# Antibody Fv swaps against a putative Xre family DNA-binding protein

Target, a putative Xre family DNA-binding protein from Dehalococcoides (possibly one domain): MVRVELKREALEKNLIRQNCSKKELAYRIGVSRSYLSGVCSGRIEPSASMRQRFLEYFKCTFDDLFLIRDGEKCKTN

Starting Fv: VH: QVQLQQPGSELVRPGASVKLSCKASGYDLSASLIHWVKQRPGQGLEWIGNIFPYDRDTNYNEKFKRKATLTVDTSSNTAYMELSSLTSEDSAVYFCTVTPFIYWGQGTSVTVSS VL: DVVMTQTPLSLPVSLGDQASISCRSSQSLLHNGVIGYLHWYLQKPGQSPKLLIYKVSDRLSGVPDRFSGSGSGTDFTLKISRVEAEDLGVYFCSQDSPEGVTFGGGTKLEIK

Backbone model:
């Protein structure tokens, strides 16, 4: 099972380049501050549509901002 | 097709409260900031506040903090605004909309009649 | 609070004229020095506002190219190159930020 995670360091660099706070980002992509915090910490896995909002805002590609990890394997194997 | 459905009108007495609804179809409210806007007859637009349904985070215009309460029912995909202690100055059309303001409800005309 | 001041309040025109509507903000709308979150709407009687232009100059799909927006900082302009009957109504500018939304007072575009 795979999981998509936000590259926190990549997000921070993009925010710095645009002089943009996380509060501003959350508002502009249409999410709460708490939701964004959850995505940044890895507690919340962003959906495809939510990932697209990040990519459109920063005008970047999936690999610029997200990575695919193998989730913890099912232990029944 | 995205639609934000609001009832057309509400007639209420001074001092009472009214709860206005904004039901979305073709659009999942749980992933958006929902805004409410007031327009008195022949006048401009005033922003009341917003709510994010995921965690019910709210932000209010200071003018409306003691007048309006924003809530949401994600199971029915419906946002609500309750207006309390109604006066004639609350007679207006109230719109719901979502960021980035492409989709608007048609508005509910509230008339406060003594 | 960011105050939005629109001029003129009323703009009489003949069909085919160019129209120009001004919006001034009490504070710079440049988000972090680059992006202005200033929008333009048309509202017809009995209807909700209809977004025409997002972020100063970005025309929404289906909005005719005779509408154009420009400006930066505190001064913004909506132009209509050749006014048509369907363009008549009240135009509003707005700004939005995490702190809230404020609207200009409106400009009535009307015949004559």
């Amino acid at each position: 099972m795979v999981r998509v995670e936000l590259k926190r360091e990549a997000l921070e660099k993009n925010l710095i380049r645009q002089n943009c706070s996380k509060k501003e980002l959350a508002y502009r992509i249409g999410v709460s501050r708490s939701y964004l915090s959850g995505v940044c910490s890895g507690r919340i896995e962003p959906s495809a549509s939510m990932r697209q909002r990040f990519l459109e805002y920063f005008k970047c590609t999936f690999d610029d901002l997200f990575l695919i990890r193998d989730g913890e394997k099912c232990k029944t194997n | 097709q995205v639609q934000l459905q609001q009832p057309g009108s509400e007639l209420v007495r001074p001092g009472a409260s009214v709860k206005l609804s904004c039901k979305a179809s073709g659009y999942d409210l749980s992933a958006s900031l929902i805004h409410w806007v007031k327009q008195r007859p022949g006048q401009g637009l005033e922003w009341i506040g917003n709510i994010f349904p995921y965690d019910r985070d709210t932000n209010y215009n200071e003018k409306f903090k003691r007048k309006a309460t924003l809530t949401v029912d994600t199971s029915s995909n419906t946002a609500y605004m309750e207006l309390s202690s109604l006066t004639s100055e609350d007679s207006a059309v109230y719109f719901c909309t979502v960021t980035p303001f492409i989709y608007w409800g048609q508005g509910t005309s509230v008339t406060v009649s003594s | 609070d960011v105050v939005m001041t629109q001029t003129p309040l009323s703009l009489p025109v003949s069909l085919g004229d160019q129209a120009s509507i001004s919006c001034r903000s009490s504070q710079s709308l440049l988000h972090n020095g680059v992006i202005g979150y200033l929008h333009w709407y048309l509202q017809k009687p009995g209807q909700s506002p209809k977004l025409l232009i997002y972020k100063v100059s970005d025309r929404l799909s289906g909005v005719p190219d005779r509408f154009s927006g420009s400006g930066s900082g505190t001064d913004f302009t909506l132009k209509i190159s050749r006014v048509e009957a369907e363009d008549l109504g009240v135009y509003f500018c707005s700004q939005d930020s995490p702190e809230g939304v404020t609207f200009g007072g409106g400009t009535k575009l009307e015949i004559k």

Binder residues carry H: (heavy) or L: (light) and are numbered sequentially along each chain; target residues have no prefix. All structures and outcomes here are computed, and none is measured.

The site centres on helical Tyr27 and Arg28, both held by L:Asp96. Neighbouring light-chain residues reach Asn19, Lys23 and Glu24. The heavy chain covers the Gly30–Ser32 loop and extends to Tyr35, Ile44 and Arg53. The starting Fv is the first baseline.

## 1. H:S32T + H:Y54L + L:S97R

This mutant is predicted to disfavor complex formation. In CDR-H2, H:Leu54 keeps the tyrosine's contact with Tyr35 but loses Ile44, perhaps through shorter reach. H:Thr32 stays as peripheral as the serine, and L:Arg97 adds a backbone hydrogen bond to Tyr27. The baseline stands.

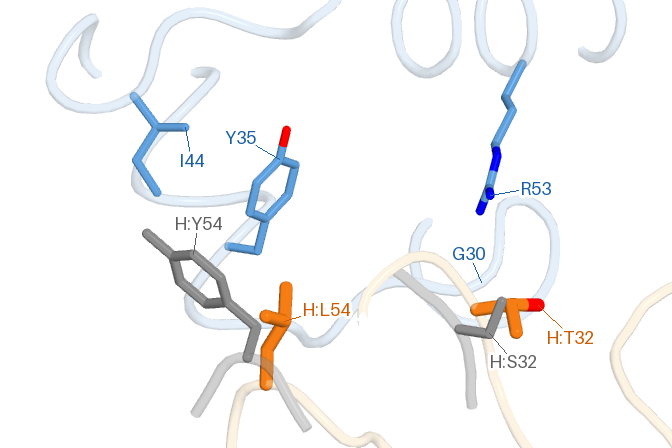
H:Y54L and H:S32T near Gly30, Tyr35, Ile44 and Arg53, with old side chains gray, new ones orange and target residues blue. Throughout, dashed lines are the polar contacts of just the one model drawn; only those that persist from model to model count as bonds in the text.

## 2. H:T99W + L:Y37F + L:P98L

If these swaps were made, binding would be expected to suffer. In CDR-H3, H:Trp99 gains contacts along Arg28–Gly30 and with Arg53. L:Phe37 adds Tyr57, and L:Leu98 keeps the proline's partners. However, the salt bridges from L:Asp96 to Arg28 and L:Glu99 to Lys23 disappear, which may outweigh the added packing.

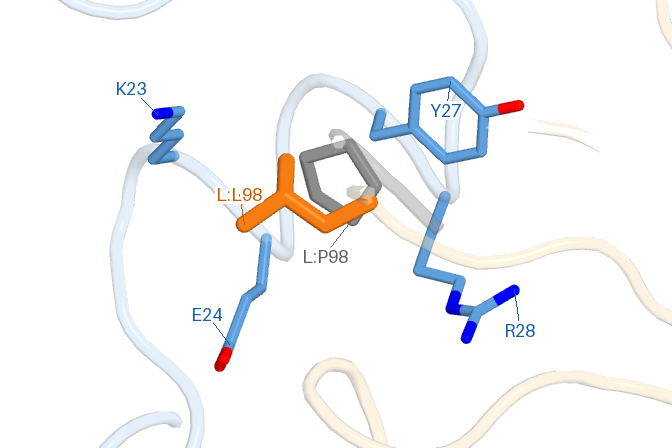
L:P98L beside Lys23, Glu24, Tyr27 and Arg28.

## 3. H:Y27L + H:F52Y + H:P53V

Under these swaps, the modelled interface becomes stronger. H:Tyr52 rests on Val31 and Ser32 as the phenylalanine does, H:Leu27 only grazes Arg53, and H:Val53 makes no lasting contact.

The gains lie nearby: H:Ala31 meets Tyr35, H:Leu33 forms a main-chain hydrogen bond with Gly30, and H:Asp55 bonds to Ser34, although L:Asn32 releases Asn19. The heavy-chain loops may be seated better, but no single swap can take credit. All three enter the baseline.

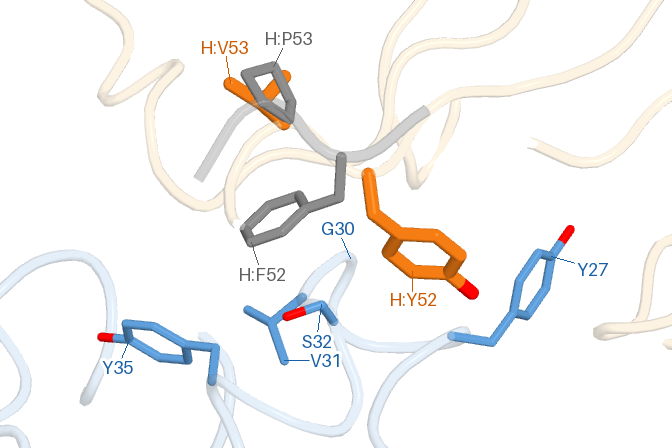
H:F52Y and H:P53V with Tyr27, Gly30, Val31, Ser32 and Tyr35.

## 4. H:A31F + H:D55Q + L:G36E

This combination is predicted to strongly disfavor complex formation. In the baseline, H:Ala31 lies against Tyr35, H:Asp55 bonds to Ser34, and L:Gly36 skims Arg28. Every replacement is larger, so crowding is plausible, but the mutant cannot be placed reliably enough to tell.

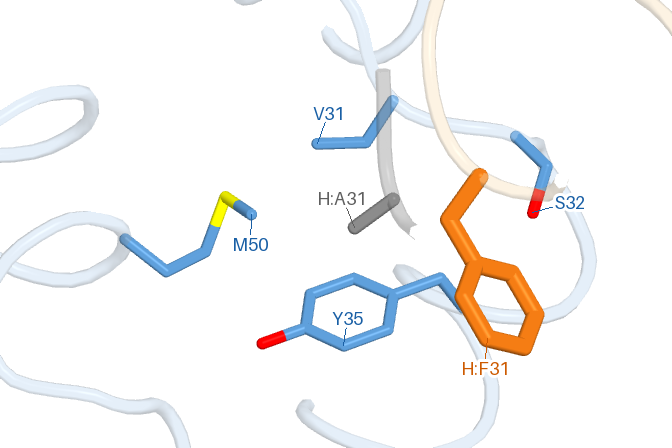
H:A31F with Val31, Ser32, Tyr35 and Met50.

## 5. H:L27D + H:D55L + L:P98V

If these swaps were made, predicted binding would be severely compromised. No dependable bound arrangement emerges. Leucine at H:55 cannot reproduce the aspartate's hydrogen bond to Ser34, and valine at L:98 removes a rigid ring lying against Lys23 and Tyr27. Either could matter, as could the new charge at H:27.

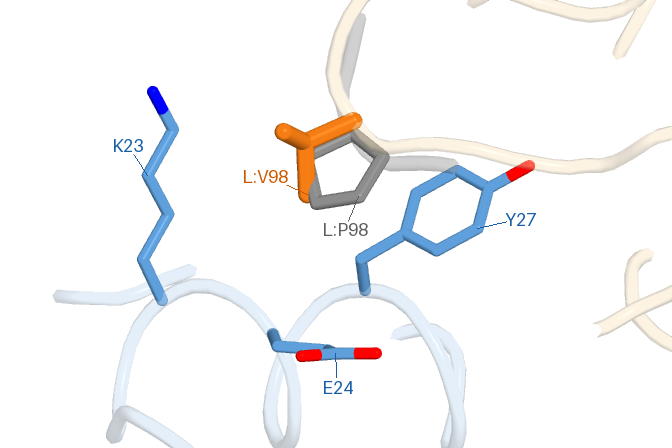
L:P98V, laid onto the earlier design's pose, with Lys23, Glu24 and Tyr27.

## 6. L:Y37W + L:S97N

Under this pair, the interface is expected to become stronger. In CDR-L1, L:Trp37 keeps the contact with Arg28 and trades the tyrosine's hydrogen bond to Tyr57 for packing. The broad indole plausibly suits both the flat guanidinium and the aromatic ring.

L:Asn97 retains the backbone bond to Tyr27. L:His31 regains Glu24 and L:Asn32 regains Asn19, while H:His35 eases off Tyr27. Both swaps join the baseline, their separate contributions unresolved.

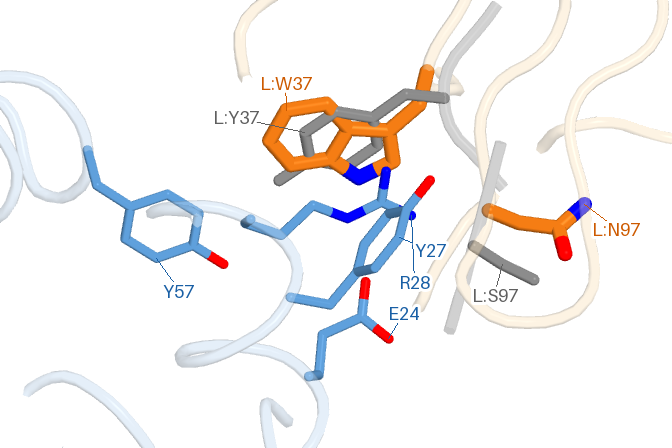
L:Y37W and L:S97N with Glu24, Tyr27, Arg28 and Tyr57.

## 7. H:H35G + L:P98H

In the prediction, this mutant heavily disfavors complex formation. L:Pro98 leans on Tyr27 and H:His35 brushes it, whereas neither replacement holds a contact. The backbone bonds from L:Asn97 to Tyr27 and H:Ala31 to Arg53 also vanish, suggesting that both chains shift.

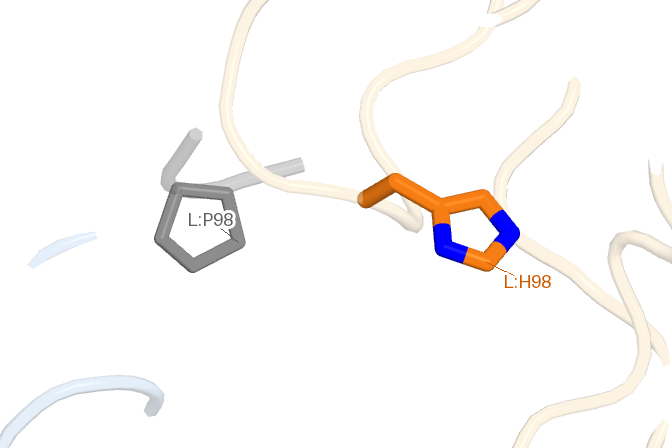
L:P98H, with the old binder laid onto the new pose.

## 8. H:S32N + L:D96N + L:N97Y

With these swaps, binding would be expected to fall sharply. In CDR-L3, neutral L:Asn96 keeps only the backbone bond to Arg28, losing the salt bridge and its hold on Tyr27. That loss is a likely cause, though L:His31 also leaves Glu24. L:Tyr97 preserves its backbone bond, and H:Asn32 gains a bond to Arg53 as H:Ala31 loses its own.

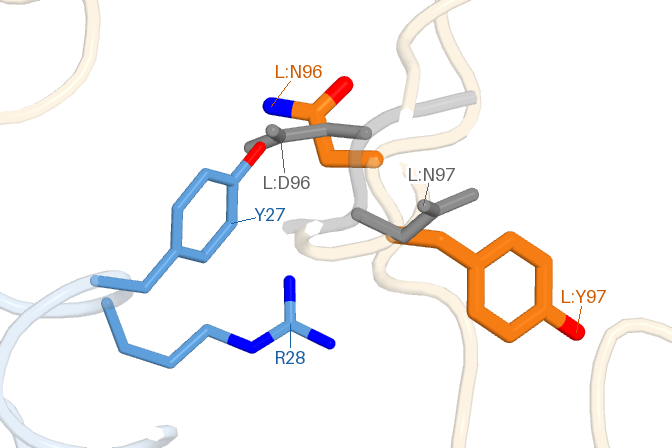
L:D96N and L:N97Y with Tyr27 and Arg28.

## 9. H:A31I + L:W37Y

Under these swaps, the computed interface becomes neither clearly stronger nor weaker. In CDR-H1, H:Ile31 keeps the alanine's contacts and adds packing against Met50 and Arg53. L:Tyr37 gives up Tyr57, while L:Glu99 pairs with Lys23. Gains and losses may cancel, or each may be minor. The baseline is retained.

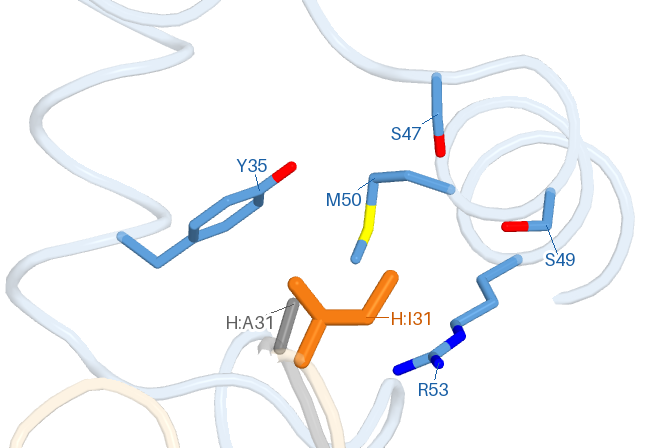
H:A31I with Tyr35, Ser47, Ser49, Met50 and Arg53.

## 10. H:L33F + L:W37F

This pair is predicted to greatly disfavor complex formation, and its docking is uncertain. Baseline H:Leu33 fits against Tyr27 and Gly30, close enough for a main-chain bond that a bulky ring might disrupt. L:Phe37 also offers Arg28 and Tyr57 less surface than tryptophan, although it reaches both in mutant 2.

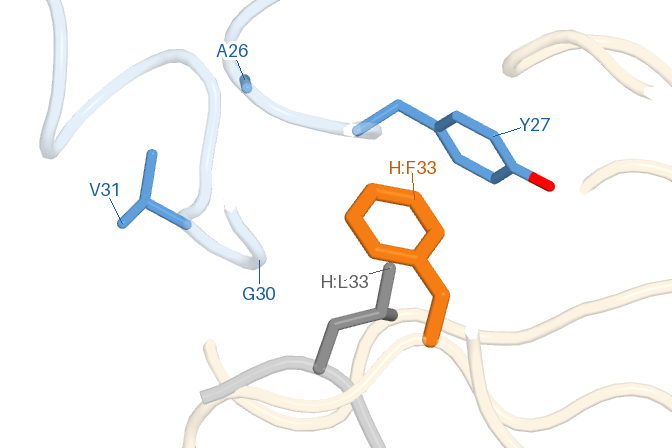
H:L33F with Ala26, Tyr27, Gly30 and Val31.

## 11. H:Y52F + L:N32G + L:D96E

If these swaps were made, modelled binding would be much weaker. H:Phe52 and L:Glu96 keep their predecessors' contacts, while L:Gly32 loses Asn19. Elsewhere, H:Ala31 leaves Tyr35, and Gly30 loses its bond with H:Leu33 and its packing with H:Thr99. Since mutant 3 improves despite losing Asn19, these wider changes may matter more.

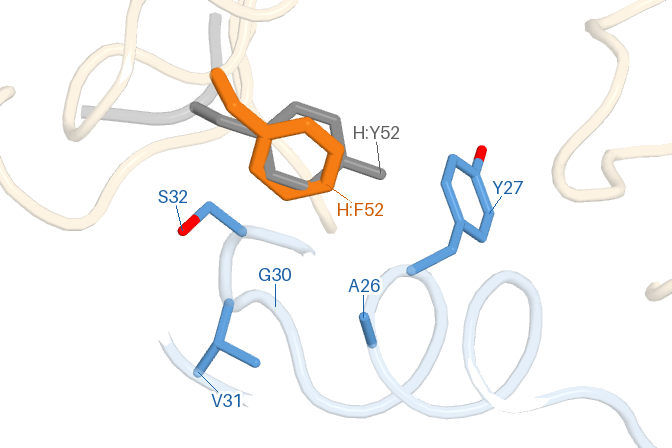
H:Y52F with Ala26, Tyr27, Gly30, Val31 and Ser32.

## 12. H:Y52K + H:Y54D + L:W37Y

Under this combination, the predicted interface becomes far weaker, with no trustworthy placement. The CDR-H2 tyrosines cover Val31, Ser32, Ser34 and Tyr35, an uncharged surface where burying lysine and aspartate is probably costly. The L:37 reversion seems a lesser suspect, since mutant 9 tolerates it.

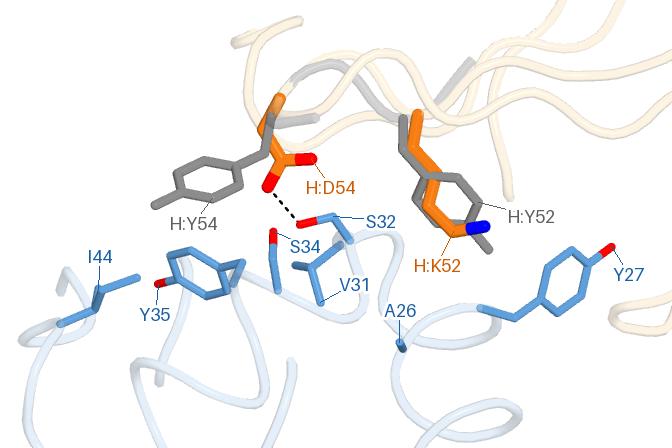
H:Y54D and H:Y52K with Val31, Ser32, Ser34, Tyr35 and Ile44.

## 13. H:L33Q + L:H31E

These swaps are expected to strongly disfavor complex formation. L:Glu31 loses the histidine's hydrogen bond and packing with Glu24, consistent with repulsion between carboxylates. H:Gln33 stays against Tyr27 and Gly30 but bonds to the Tyr27 backbone instead of Gly30. Despite some new contacts elsewhere, H:Ala31, H:Tyr54 and H:Thr99 lose packing.

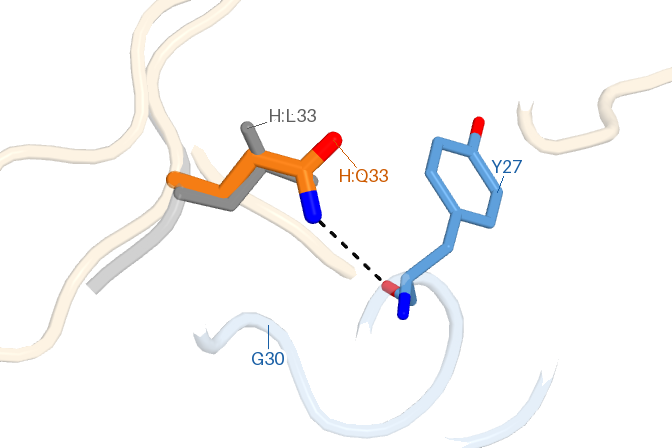
H:L33Q with Tyr27 and Gly30.

## 14. H:Y52Q + H:D55H

If this pair were introduced, predicted binding would be badly compromised. The swaps remove the ring over Val31 and Ser32 and the carboxylate that bonds to Ser34. CDR-H2 may lose its grip, but the mutant complex is too uncertain to show new contacts.

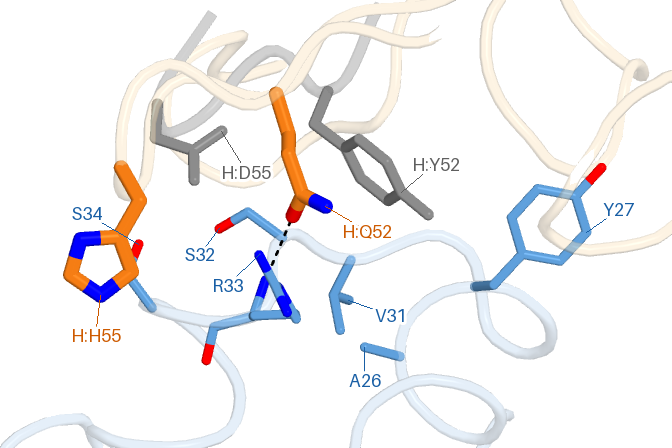
H:Y52Q and H:D55H with Tyr27, Val31, Ser32, Arg33 and Ser34.

## 15. H:A31G + L:N32Y

Under these swaps, the modelled interface becomes weaker. H:Gly31 loses the alanine's packing against Tyr35 and its backbone bond to Arg53, plausibly because glycine is smaller and more flexible. L:Tyr32 still touches Asn19 but no longer bonds to its backbone. Neither swap is kept.

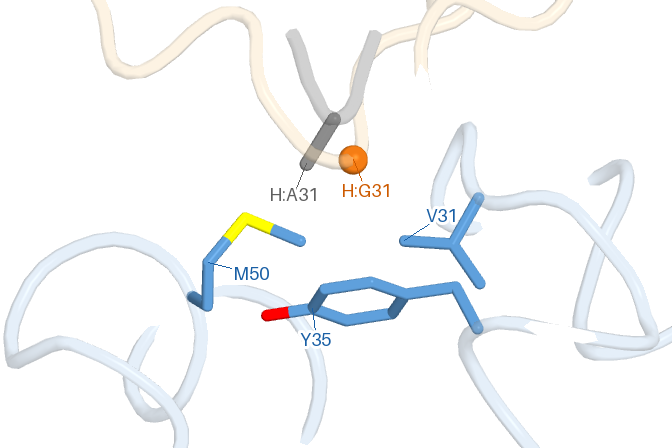
H:A31G with Val31, Tyr35 and Met50.

## The resulting design

The best design carries H:Y27L + H:F52Y + H:P53V + L:Y37W + L:S97N. Its predicted binding is far better than that of the starting Fv, with moderate confidence in the interface, which also includes a salt bridge from L:Asp58 to Lys59.

Final Fv: VH: QVQLQQPGSELVRPGASVKLSCKASGLDLSASLIHWVKQRPGQGLEWIGNIYVYDRDTNYNEKFKRKATLTVDTSSNTAYMELSSLTSEDSAVYFCTVTPFIYWGQGTSVTVSS VL: DVVMTQTPLSLPVSLGDQASISCRSSQSLLHNGVIGWLHWYLQKPGQSPKLLIYKVSDRLSGVPDRFSGSGSGTDFTLKISRVEAEDLGVYFCSQDNPEGVTFGGGTKLEIK

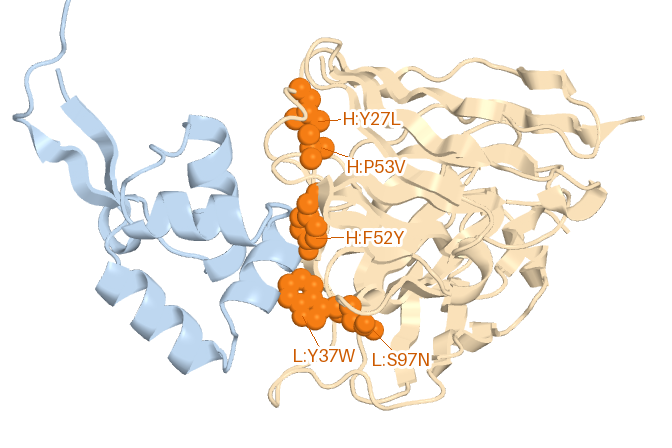
The whole final complex, with the target pale blue, the binder pale orange and side chains that differ from the start as orange spheres.

## What the target wants

Because every mutant combines swaps, preferences at single positions are inferences. Around Tyr27 and Arg28, the predictions favor a short acidic side chain at L:96, proline at L:98 and a backbone bond from L:97. They also favor an aromatic ring at L:37 against Arg28, with tryptophan covering Tyr57 too, histidine at L:31 facing Glu24, and asparagine at L:32 beside Asn19.

Along Gly30–Tyr35, they favor leucine at H:33 with its main-chain bond, tyrosines at H:52 and H:54, aspartate at H:55, and alanine or isoleucine at H:31.

They disfavor combinations that replace the CDR-H2 rings with charged or amide side chains, put an acid opposite Glu24, place phenylalanine at H:31 or H:33, or add packing at the cost of the Arg28 salt bridge.